Interviewer: The target is shikimate kinase from Pseudomonadota: MLESNNIILIGPMGAGKTTIGKQLAKKLSKQFYDSDYEIEQHTGADIPLIFELEGEEGFRKRETQVLSELVSLKNIVLSTGGGAVMEPDNRKMLADNGIIIYLKSTAEKLFSRTTGDKRRPLLQTDDRLSKIKKILEEREHVYISLANEIIDTQELSIKQITQRIIELIK

The starting minibinder is: DLRGLSYKELRRELRRRLEAAGGDSAARAARREEIYAEYAEARGLHPEEALAHSQEMWELYELDPEAYEEWLASQ

The predicted pose of the binder on its target:
């Protein structure tokens, strides 16, 4: 009962945490959880509504509560929100309860993955690449410091990334 | 009454109901729990649109939380 057999994926939006996490969980016979999805299931509201009614502080409190519940489970793959690691209590909970894998990509690669998505008109700004670069500048040292393993996802398919994770954790 | 509305119209109606409740922060907190229950029903009426909206808004917040807050205030 002291080892949870949990795998925790961290990294910014566009890093593939949900897709890779689902595939990884299937191959390892683990349950997959996405912390943002769980916040929405617990409240019945989407994240924008939670922010509107409770502010960022309320959302972050709910995020910490959901993470504490999820890391108490065993044999899971957990996809985390990109900003979850910025809260020290979250970092401690994650570090104590699983193998943390940072899915690393360049700002340019993250930008290219979302460039053609016309369904997201609010994300089509002139400075979107520089916003992604700013996110990495603010967060990447935290991702690197927290991670047990770093996977450079540049030039790898989702299948290749999944297999590499499996090899690293055995 | 909610069944004939699009998802965008439902979100707008739920915001209107919260605003109409008024009151101090305790009254708004109590109404907020009622709104969450009403929102869960609304999501059930339009599950694909609700998911798409949630994903778009969450990504906007992720990219620039200050810009998201400004956009939200303008709604």
């Amino acid at each position: 009962m002291l080892e949870s057999n949990n795998i925790i994926l961290i990294g910014p939006m566009g890093a593939g945490k949900t897709t890779i996490g689902k595939q990884l969980a299937k191959k390892l016979s683990k349950q997959f959880y996405d912390s943002d999805y769980e916040i929405e299931q617990h409240t019945g509201a989407d994240i924008p509504l939670i922010f509107e009614l409770e502010g960022e502080e309320g959302f972050r409190k709910r995020e910490t509560q959901v993470l504490s519940e999820l890391v108490s489970l065993k044999n899971i793959v957990l996809s985390t929100g990109g900003g979850a690691v910025m809260e020290p209590d979250n970092r401690k909970m994650l570090a104590d309860n699983g193998i943390i894998i940072y899915l690393k990509s360049t700002a340019e690669k993250l930008f290219s993955r979302t460039t053609g998505d016309k369904r997201r008109p609010l994300l089509q700004t002139d400075d979107r690449l520089s916003k992604i670069k700013k996110i990495l500048e603010e967060r990447e040292h935290v991702y690197i410091s927290l991670a047990n393993e770093i996977i450079d996802t540049q030039e790898l398919s989702i299948k290749q990334i999944t297999q590499r994770i499996i090899e690293l954790i055995k | 009454d909610l069944r004939g509305l699009s998802y965008k119209e439902l979100r707008r109606e739920l915001r209107r109901r919260l605003e109409a409740a008024g009151g101090d922060s305790a009254a708004r907190a109590a109404r907020r729990e009622e709104i969450y229950a009403e929102y869960a029903e609304a999501r059930g009426l339009h599950p694909e649109e609700a998911l798409a909206h949630s994903q778009e808004m969450w990504e906007l917040y992720e990219l620039d939380p200050e810009a998201y807050e400004e956009w939200l205030a303008s709604q």

All structures and binding outcomes here are computed, not measured.

The first mutant changes the binder by R15K, G44I, S54T and E56K. Does that undermine what it already does well?

Designer: Binder R15 touches target E52, S54 meets target E40 and D46, E56 meets target R120 and L122, and binder G44 has no steady partner. The mutant builds on that, with far better predicted binding, and becomes the working design. In a shifted pose, K15 forms a salt bridge with target E52, T54 rests against target P48, and K56 hydrogen-bonds to the backbone of target G116. The bridge may help, but no change is isolated.

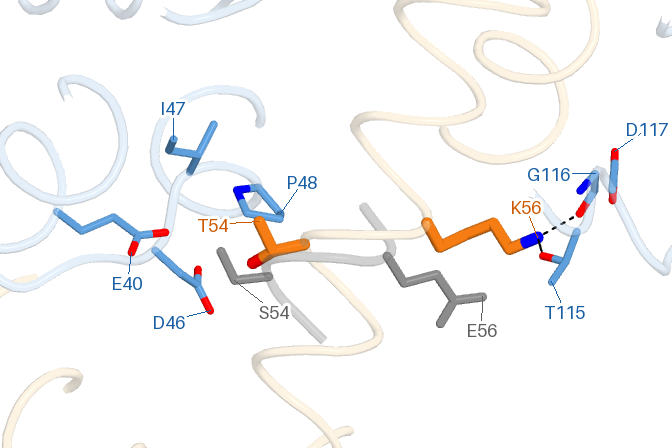
E56K and S54T near target E40, D46, P48 and G116, with old side chains gray, new ones orange and target residues blue. The close-ups each come from a single predicted structure, whose polar contacts are dashed; the discussion ignores those that don't recur across predictions.

Interviewer: If E70D were built, would it beat the working design?

Designer: Binder E70 has a backbone hydrogen bond with target R119 and lies near the like-charged target D117. Probably not; they are predicted to be even, so E70 stays. D70 only grazes target R119 and R120, suggesting this edge contributes little.

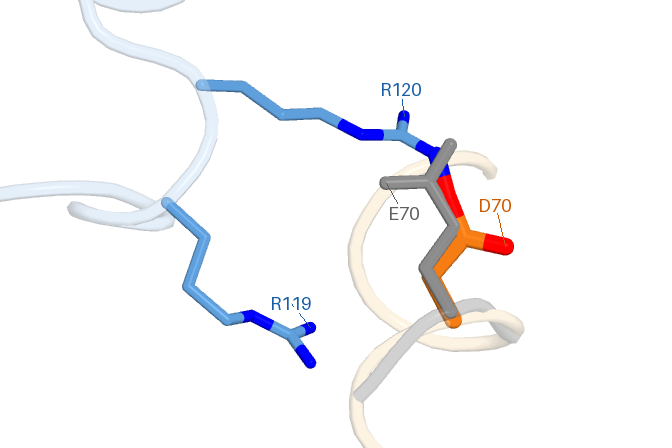
E70D beside target R119 and R120.

Interviewer: Do A50M and Y68F strengthen the binder's predicted hold?

Designer: Binder A50 just brushes target D46, as Y68 does target F51. Yes, predicted binding strengthens, and both are kept. M50 still only skims that aspartate, but F68 settles against target F51, as does binder L72. Dropping the hydroxyl may suit this hydrophobic patch, though either change could be responsible.

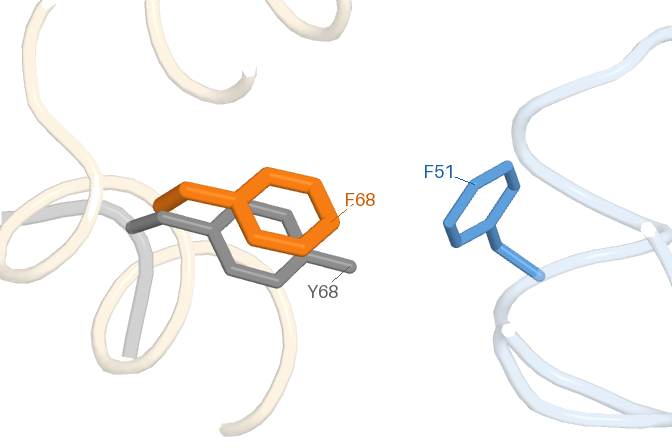
Y68F beside target F51.

Interviewer: Consider R11K with A67F. Do they raise, lower or preserve modelled binding?

Designer: Binder R11 forms salt bridges with target D46 and E52 and touches target L49, while A67 has no lasting contact. They lower predicted binding and are dropped. F67 reaches target D117 and R120, but K11 loses the bridge to target D46. Arginine's broader charged group may span the two acids better.

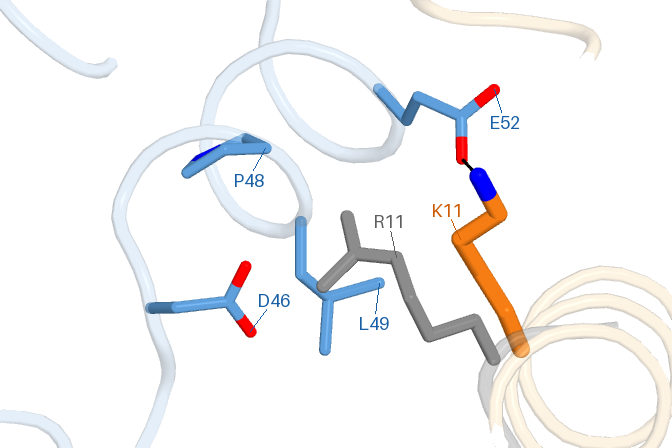
R11K among target D46, L49 and E52.

Interviewer: Do K15R, R43H, E66D and L72Q undermine the working design?

Designer: Binder K15 pairs with target E52, R43 hydrogen-bonds to the backbone of target G44, E66 grazes target K131, and L72 lies against target F51 and E52. Yes, predicted binding suffers, so none is kept. R15 and H43 preserve those bonds and D66 bridges to target K131, but Q72 scarcely reaches its neighbours. Losing leucine's hydrophobic cover is one possible cause.

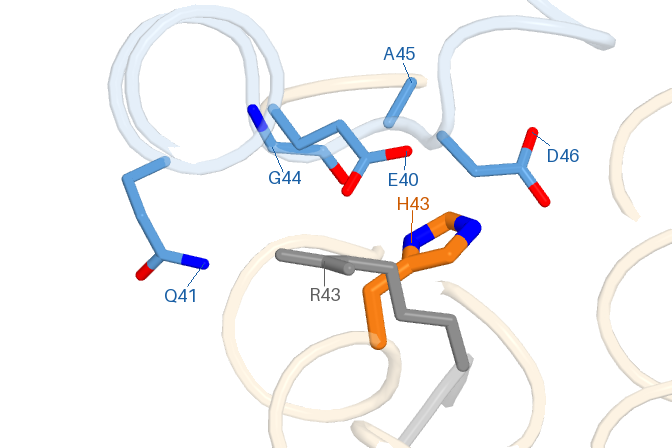
R43H near target Q41, G44 and A45.

Interviewer: Would a mutant with Y39F, R43M, K56E and W71F be predicted to outperform the working design?

Designer: Binder Y39 hydrogen-bonds to target D46 and touches target A45 and L49. R43 holds target G44, while K56 and W71 skim target D117 and P48 respectively. Probably not; it is predicted to fall far short and is set aside. The pose moves, and of the changed residues only M43 keeps a steady contact, with target G44. The lost tyrosine hydroxyl may matter, as may adding negative charge near an acidic surface.

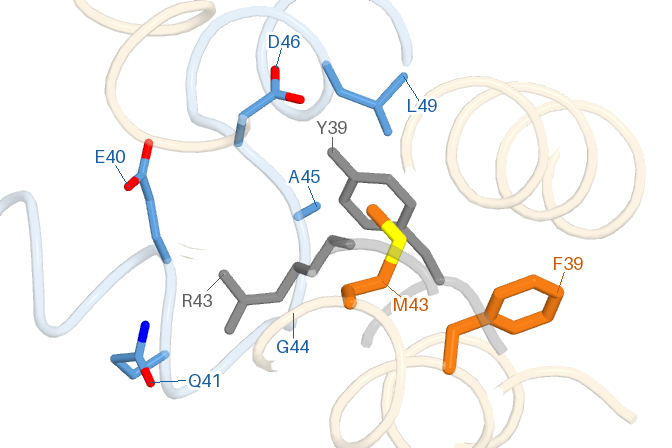
R43M and Y39F near target G44, A45, D46 and L49.

Interviewer: Does D64S alone tighten the modelled hold?

Designer: Binder D64 sits in a loop, hardly touching target I135. No, predicted binding gets much weaker, so D64 stays. S64 grazes target M13, the pose shifts, and binder Y39 loses target A45 and D46. The loop's own contacts don't explain this; perhaps aspartate helps position the adjoining helices.

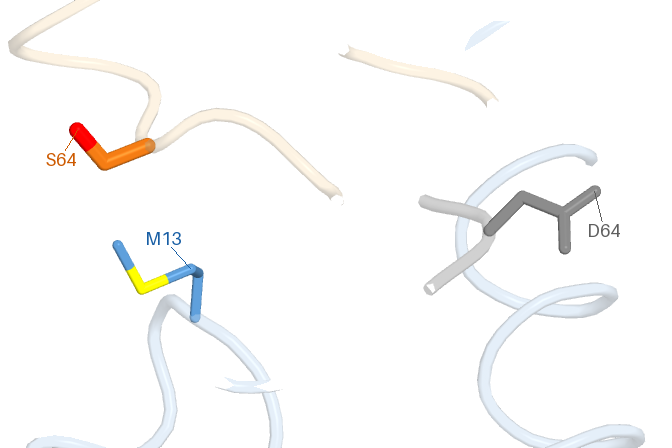
D64S near target M13, with the old binder laid onto the new pose.

Interviewer: Take R43M by itself. Does it raise, lower or preserve computed binding?

Designer: Binder R43, in the second helix, rests on target G44 and hydrogen-bonds to its backbone. The change raises predicted binding and joins the working design. M43 keeps the packing without the bond, and binder L14 and K15 gain contact with target L49. A flexible nonpolar chain may let the helices seat better. This also suggests R43M alone does not account for the earlier loss in combination.

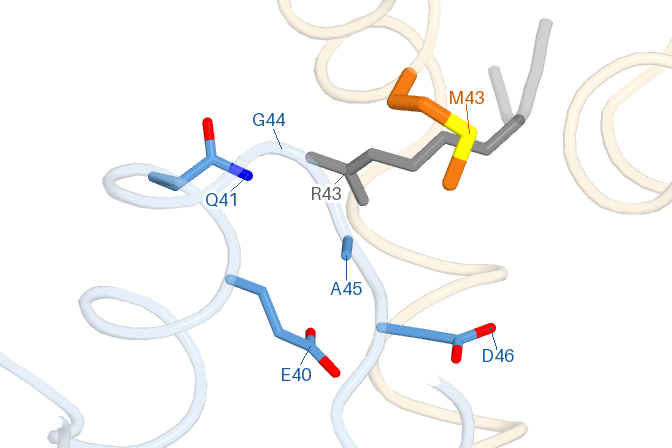
R43M near target Q41, G44 and A45.

Interviewer: Does F68E undercut what the working design does well?

Designer: Binder F68 lies against target F51. Yes, severely, according to the prediction, so F68 stays. No reliable pose emerges, but a charged carboxylate is probably a poor replacement for a ring beside that phenylalanine.

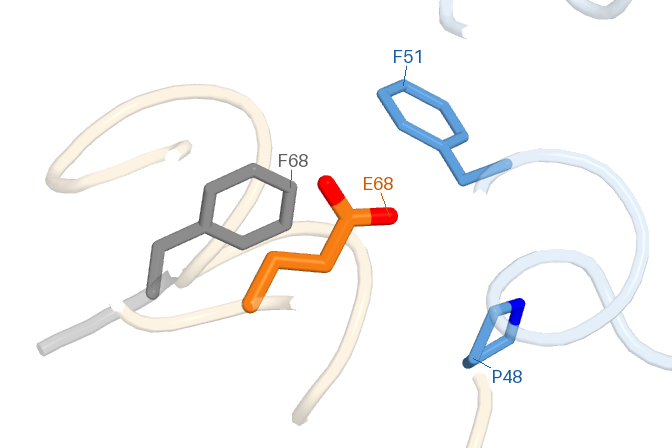
F68E near target P48 and F51, laid onto the earlier design's pose.

Interviewer: Suppose Y36W were made. Would it come out ahead?

Designer: Binder Y36 touches target A45 and hydrogen-bonds to target E54. Probably not; predicted binding is level, and Y36 stays. W36 bonds instead to the backbone of target T43 and covers target A45, L53 and E54. The site seems to have room for a larger ring, with one hydrogen bond replacing another.

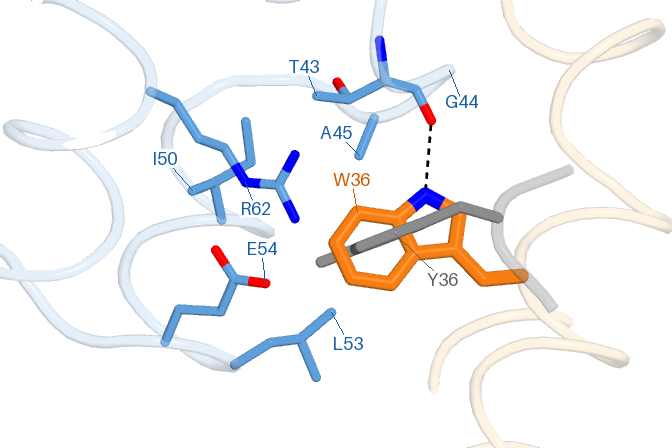
Y36W among target T43, A45, L53 and E54.

Interviewer: Do R11K, M50K, Y61K and Q75K strengthen the expected grip?

Designer: Binder R11 pairs with target D46, and M50 now lies across target E40, A45 and D46. Y61 touches target F51 and hydrogen-bonds to target E56, while Q75 brushes target E52. No, predicted binding is far weaker, with no dependable pose, and all are dropped. Even near acids, lysines probably cannot replace the methionine and tyrosine packing, though the effects can't be separated.

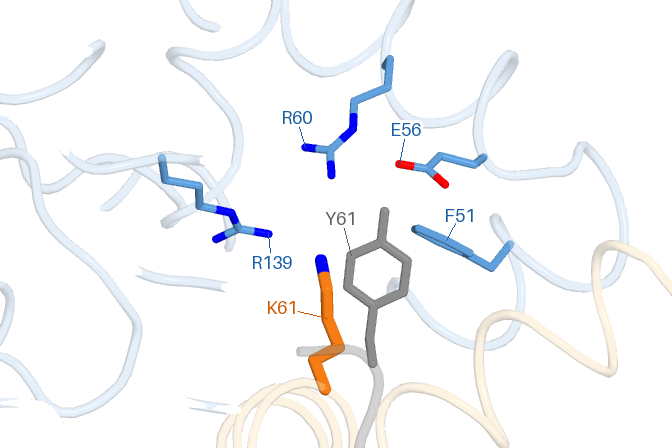
Y61K near target F51 and E56, laid onto the earlier design's pose.

Interviewer: Consider A26P, R28A, M57F and E70D. Which way does modelled binding go?

Designer: Only binder M57 has steady partners, target I47, P48 and F51. Predicted binding drops sharply, so the working design stands. F57 touches the same residues, but binder L72 loses target P48 and F51. The rigid ring may crowd this patch, although proline could also disturb the second helix.

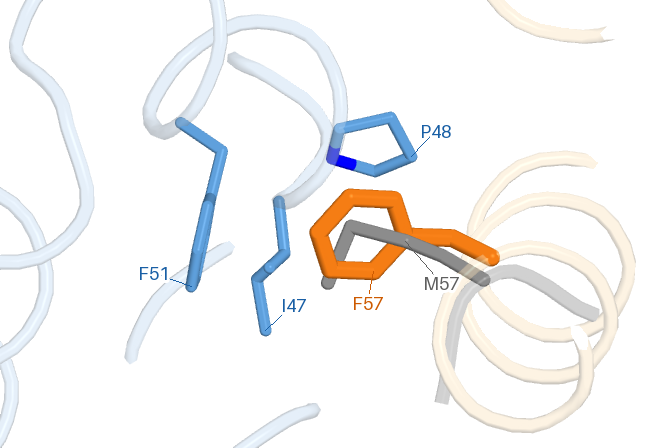
M57F against target I47, P48 and F51.

Interviewer: Do Y36F, M43Y, L63V and W71F undermine the existing fit?

Designer: Binder Y36 bonds to target E54, M43 touches target G44, L63 meets target T114 and I132, and W71 rests on target P48. Yes, the predicted loss is large, and none is kept. F36 still packs but cannot make the hydrogen bond, Y43 stays on target G44, V63 meets target R128, K131 and I132, and F71 loses steady contact. The missing bond and reduced cover of target P48 may both contribute.

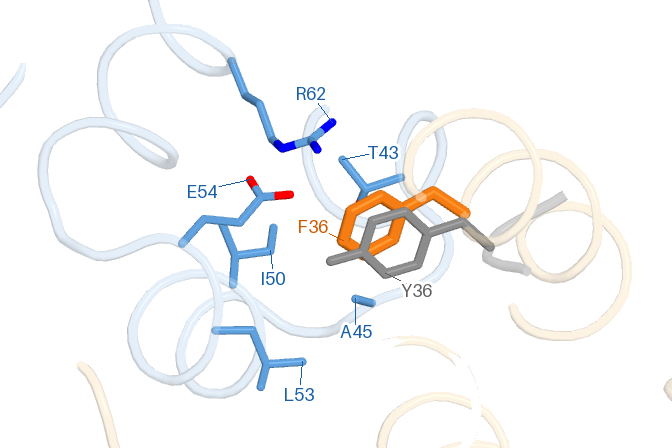
Y36F among target T43, A45, E54 and R62.

Interviewer: Would M50Q with M57F outdo the working design?

Designer: Both lie in the binder's third helix, M50 on target E40, A45 and D46, and M57 on target I47, P48 and F51. Probably not; the pair is predicted to fall well short and is dropped. In a shifted pose, F57 keeps the same partners, while Q50 has only a hydrogen bond to target D46. Pliable methionines may fit these surfaces more closely.

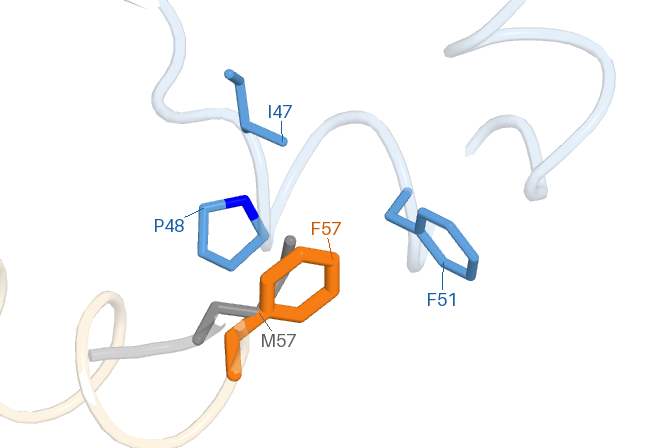
M57F beside target I47, P48 and F51.

Interviewer: Do R11S, K15R, I44E and D64S make the predicted hold stronger?

Designer: Binder R11 and K15 bridge to target D46 and E52 respectively, I44 touches target Q41, and D64 has no steady partner. No, modelled binding is much weaker, without a trustworthy pose, so none stays. D64S is already costly alone in an earlier design, and making the binder more negative near these acids could add to that.

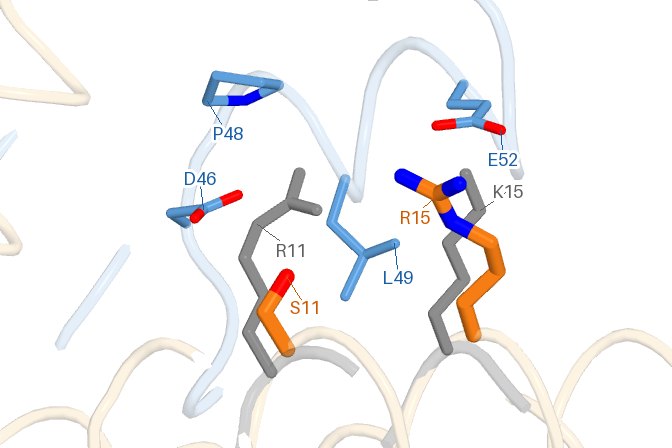
K15R and R11S near target D46, L49 and E52, laid onto the earlier design's pose.

Interviewer: Consider M50H alone. Is computed binding raised, lowered or preserved?

Designer: Binder M50 spans target E40, A45 and D46. Predicted binding is greatly lowered, so methionine stays. H50 contacts only target D46, hydrogen-bonding to it, and binder R11 loses its bridge to that acid. The new bond apparently cannot repay the lost packing and charge pairing.

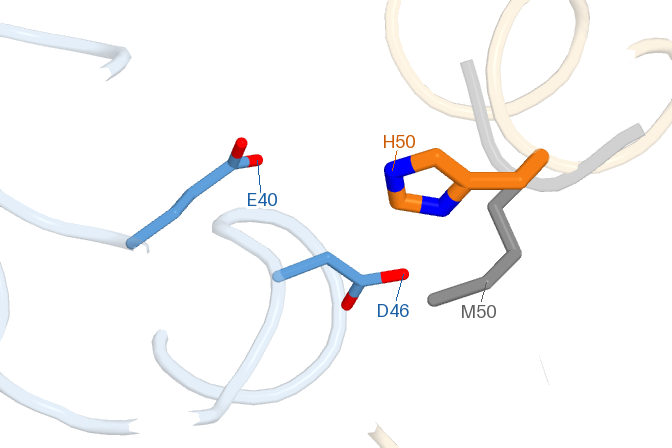
M50H near target E40 and D46, with the old binder laid onto the new pose.

Interviewer: Do K15N and M57Y erode the working design's strengths?

Designer: Binder K15 touches target L49 and pairs with target E52, while M57 covers target I47, P48 and F51. Yes, predicted binding is far worse, and both are dropped. There is no credible pose to inspect. Asparagine cannot form the salt bridge, and a ring at binder position 57 may again fit poorly.

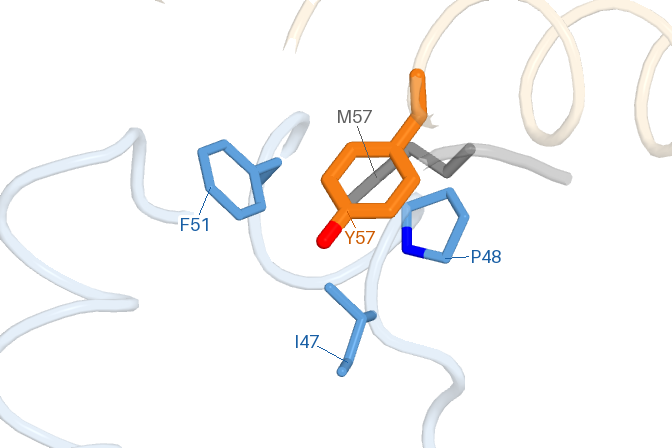
M57Y near target I47, P48 and F51.

Interviewer: If L18F with A67R were built, would it be expected to beat the working design?

Designer: Binder L18 rests on target L49 and L53, and A67 grazes target R120. Probably not; they are predicted to tie, so neither change is kept. F18 retains only target L53, and R67 skims target L122. Another hydrophobic side chain seems tolerable at binder position 18, while 67 appears peripheral.

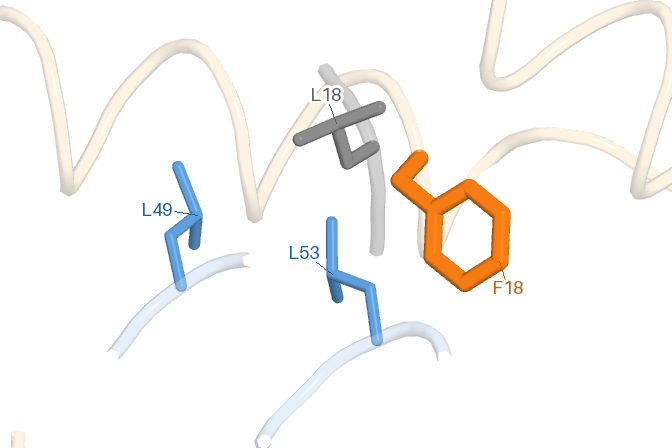
L18F beside target L49 and L53.

Interviewer: Which design is best overall?

Designer: The one carrying R15K, R43M, G44I, A50M, S54T, E56K and Y68F. It has a confidently modelled interface and far better predicted binding than the start. Its sequence is: DLRGLSYKELRRELKRRLEAAGGDSAARAARREEIYAEYAEAMILHPEEMLAHTQKMWELYELDPEAFEEWLASQ

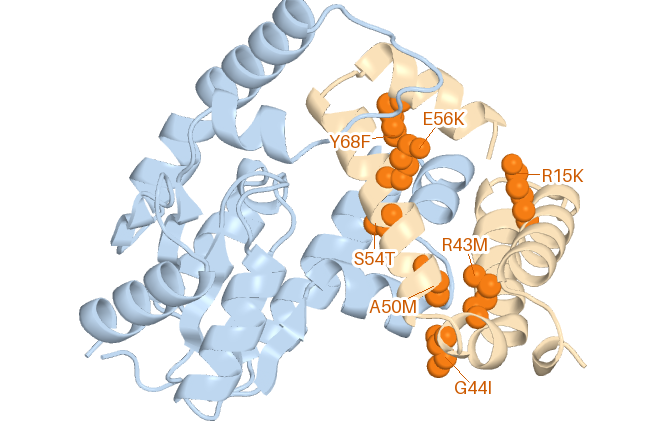
The whole final complex, with the target pale blue, the binder pale orange and side chains that differ from the start as orange spheres.

Interviewer: What does this target want from a binder?

Designer: The predictions favor hydrophobic cover over target I47, P48, L49, F51 and L53, supplied by binder L14, L18, M57, W58, Y61, F68, W71 and L72. Beside that patch they favor methionine at binder positions 43 and 50, lying against the loop from target G44 to D46.

Around it, they favor specific partners for the target's acids. Binder R11 and K15 form salt bridges with target D46 and E52, while binder Y36, T54, W58 and Y61 hydrogen-bond to target E54, E40, D36 and E56 respectively. Tryptophan is tolerated at binder position 36, and phenylalanine appears to be at 18.

The clearest changes to avoid, each predicted to be very costly alone, are F68E, M50H and D64S, the last despite making little contact with the target. Rings at binder position 57 and replacements for R11 also look unfavorable, though that evidence comes only from mutants with other changes.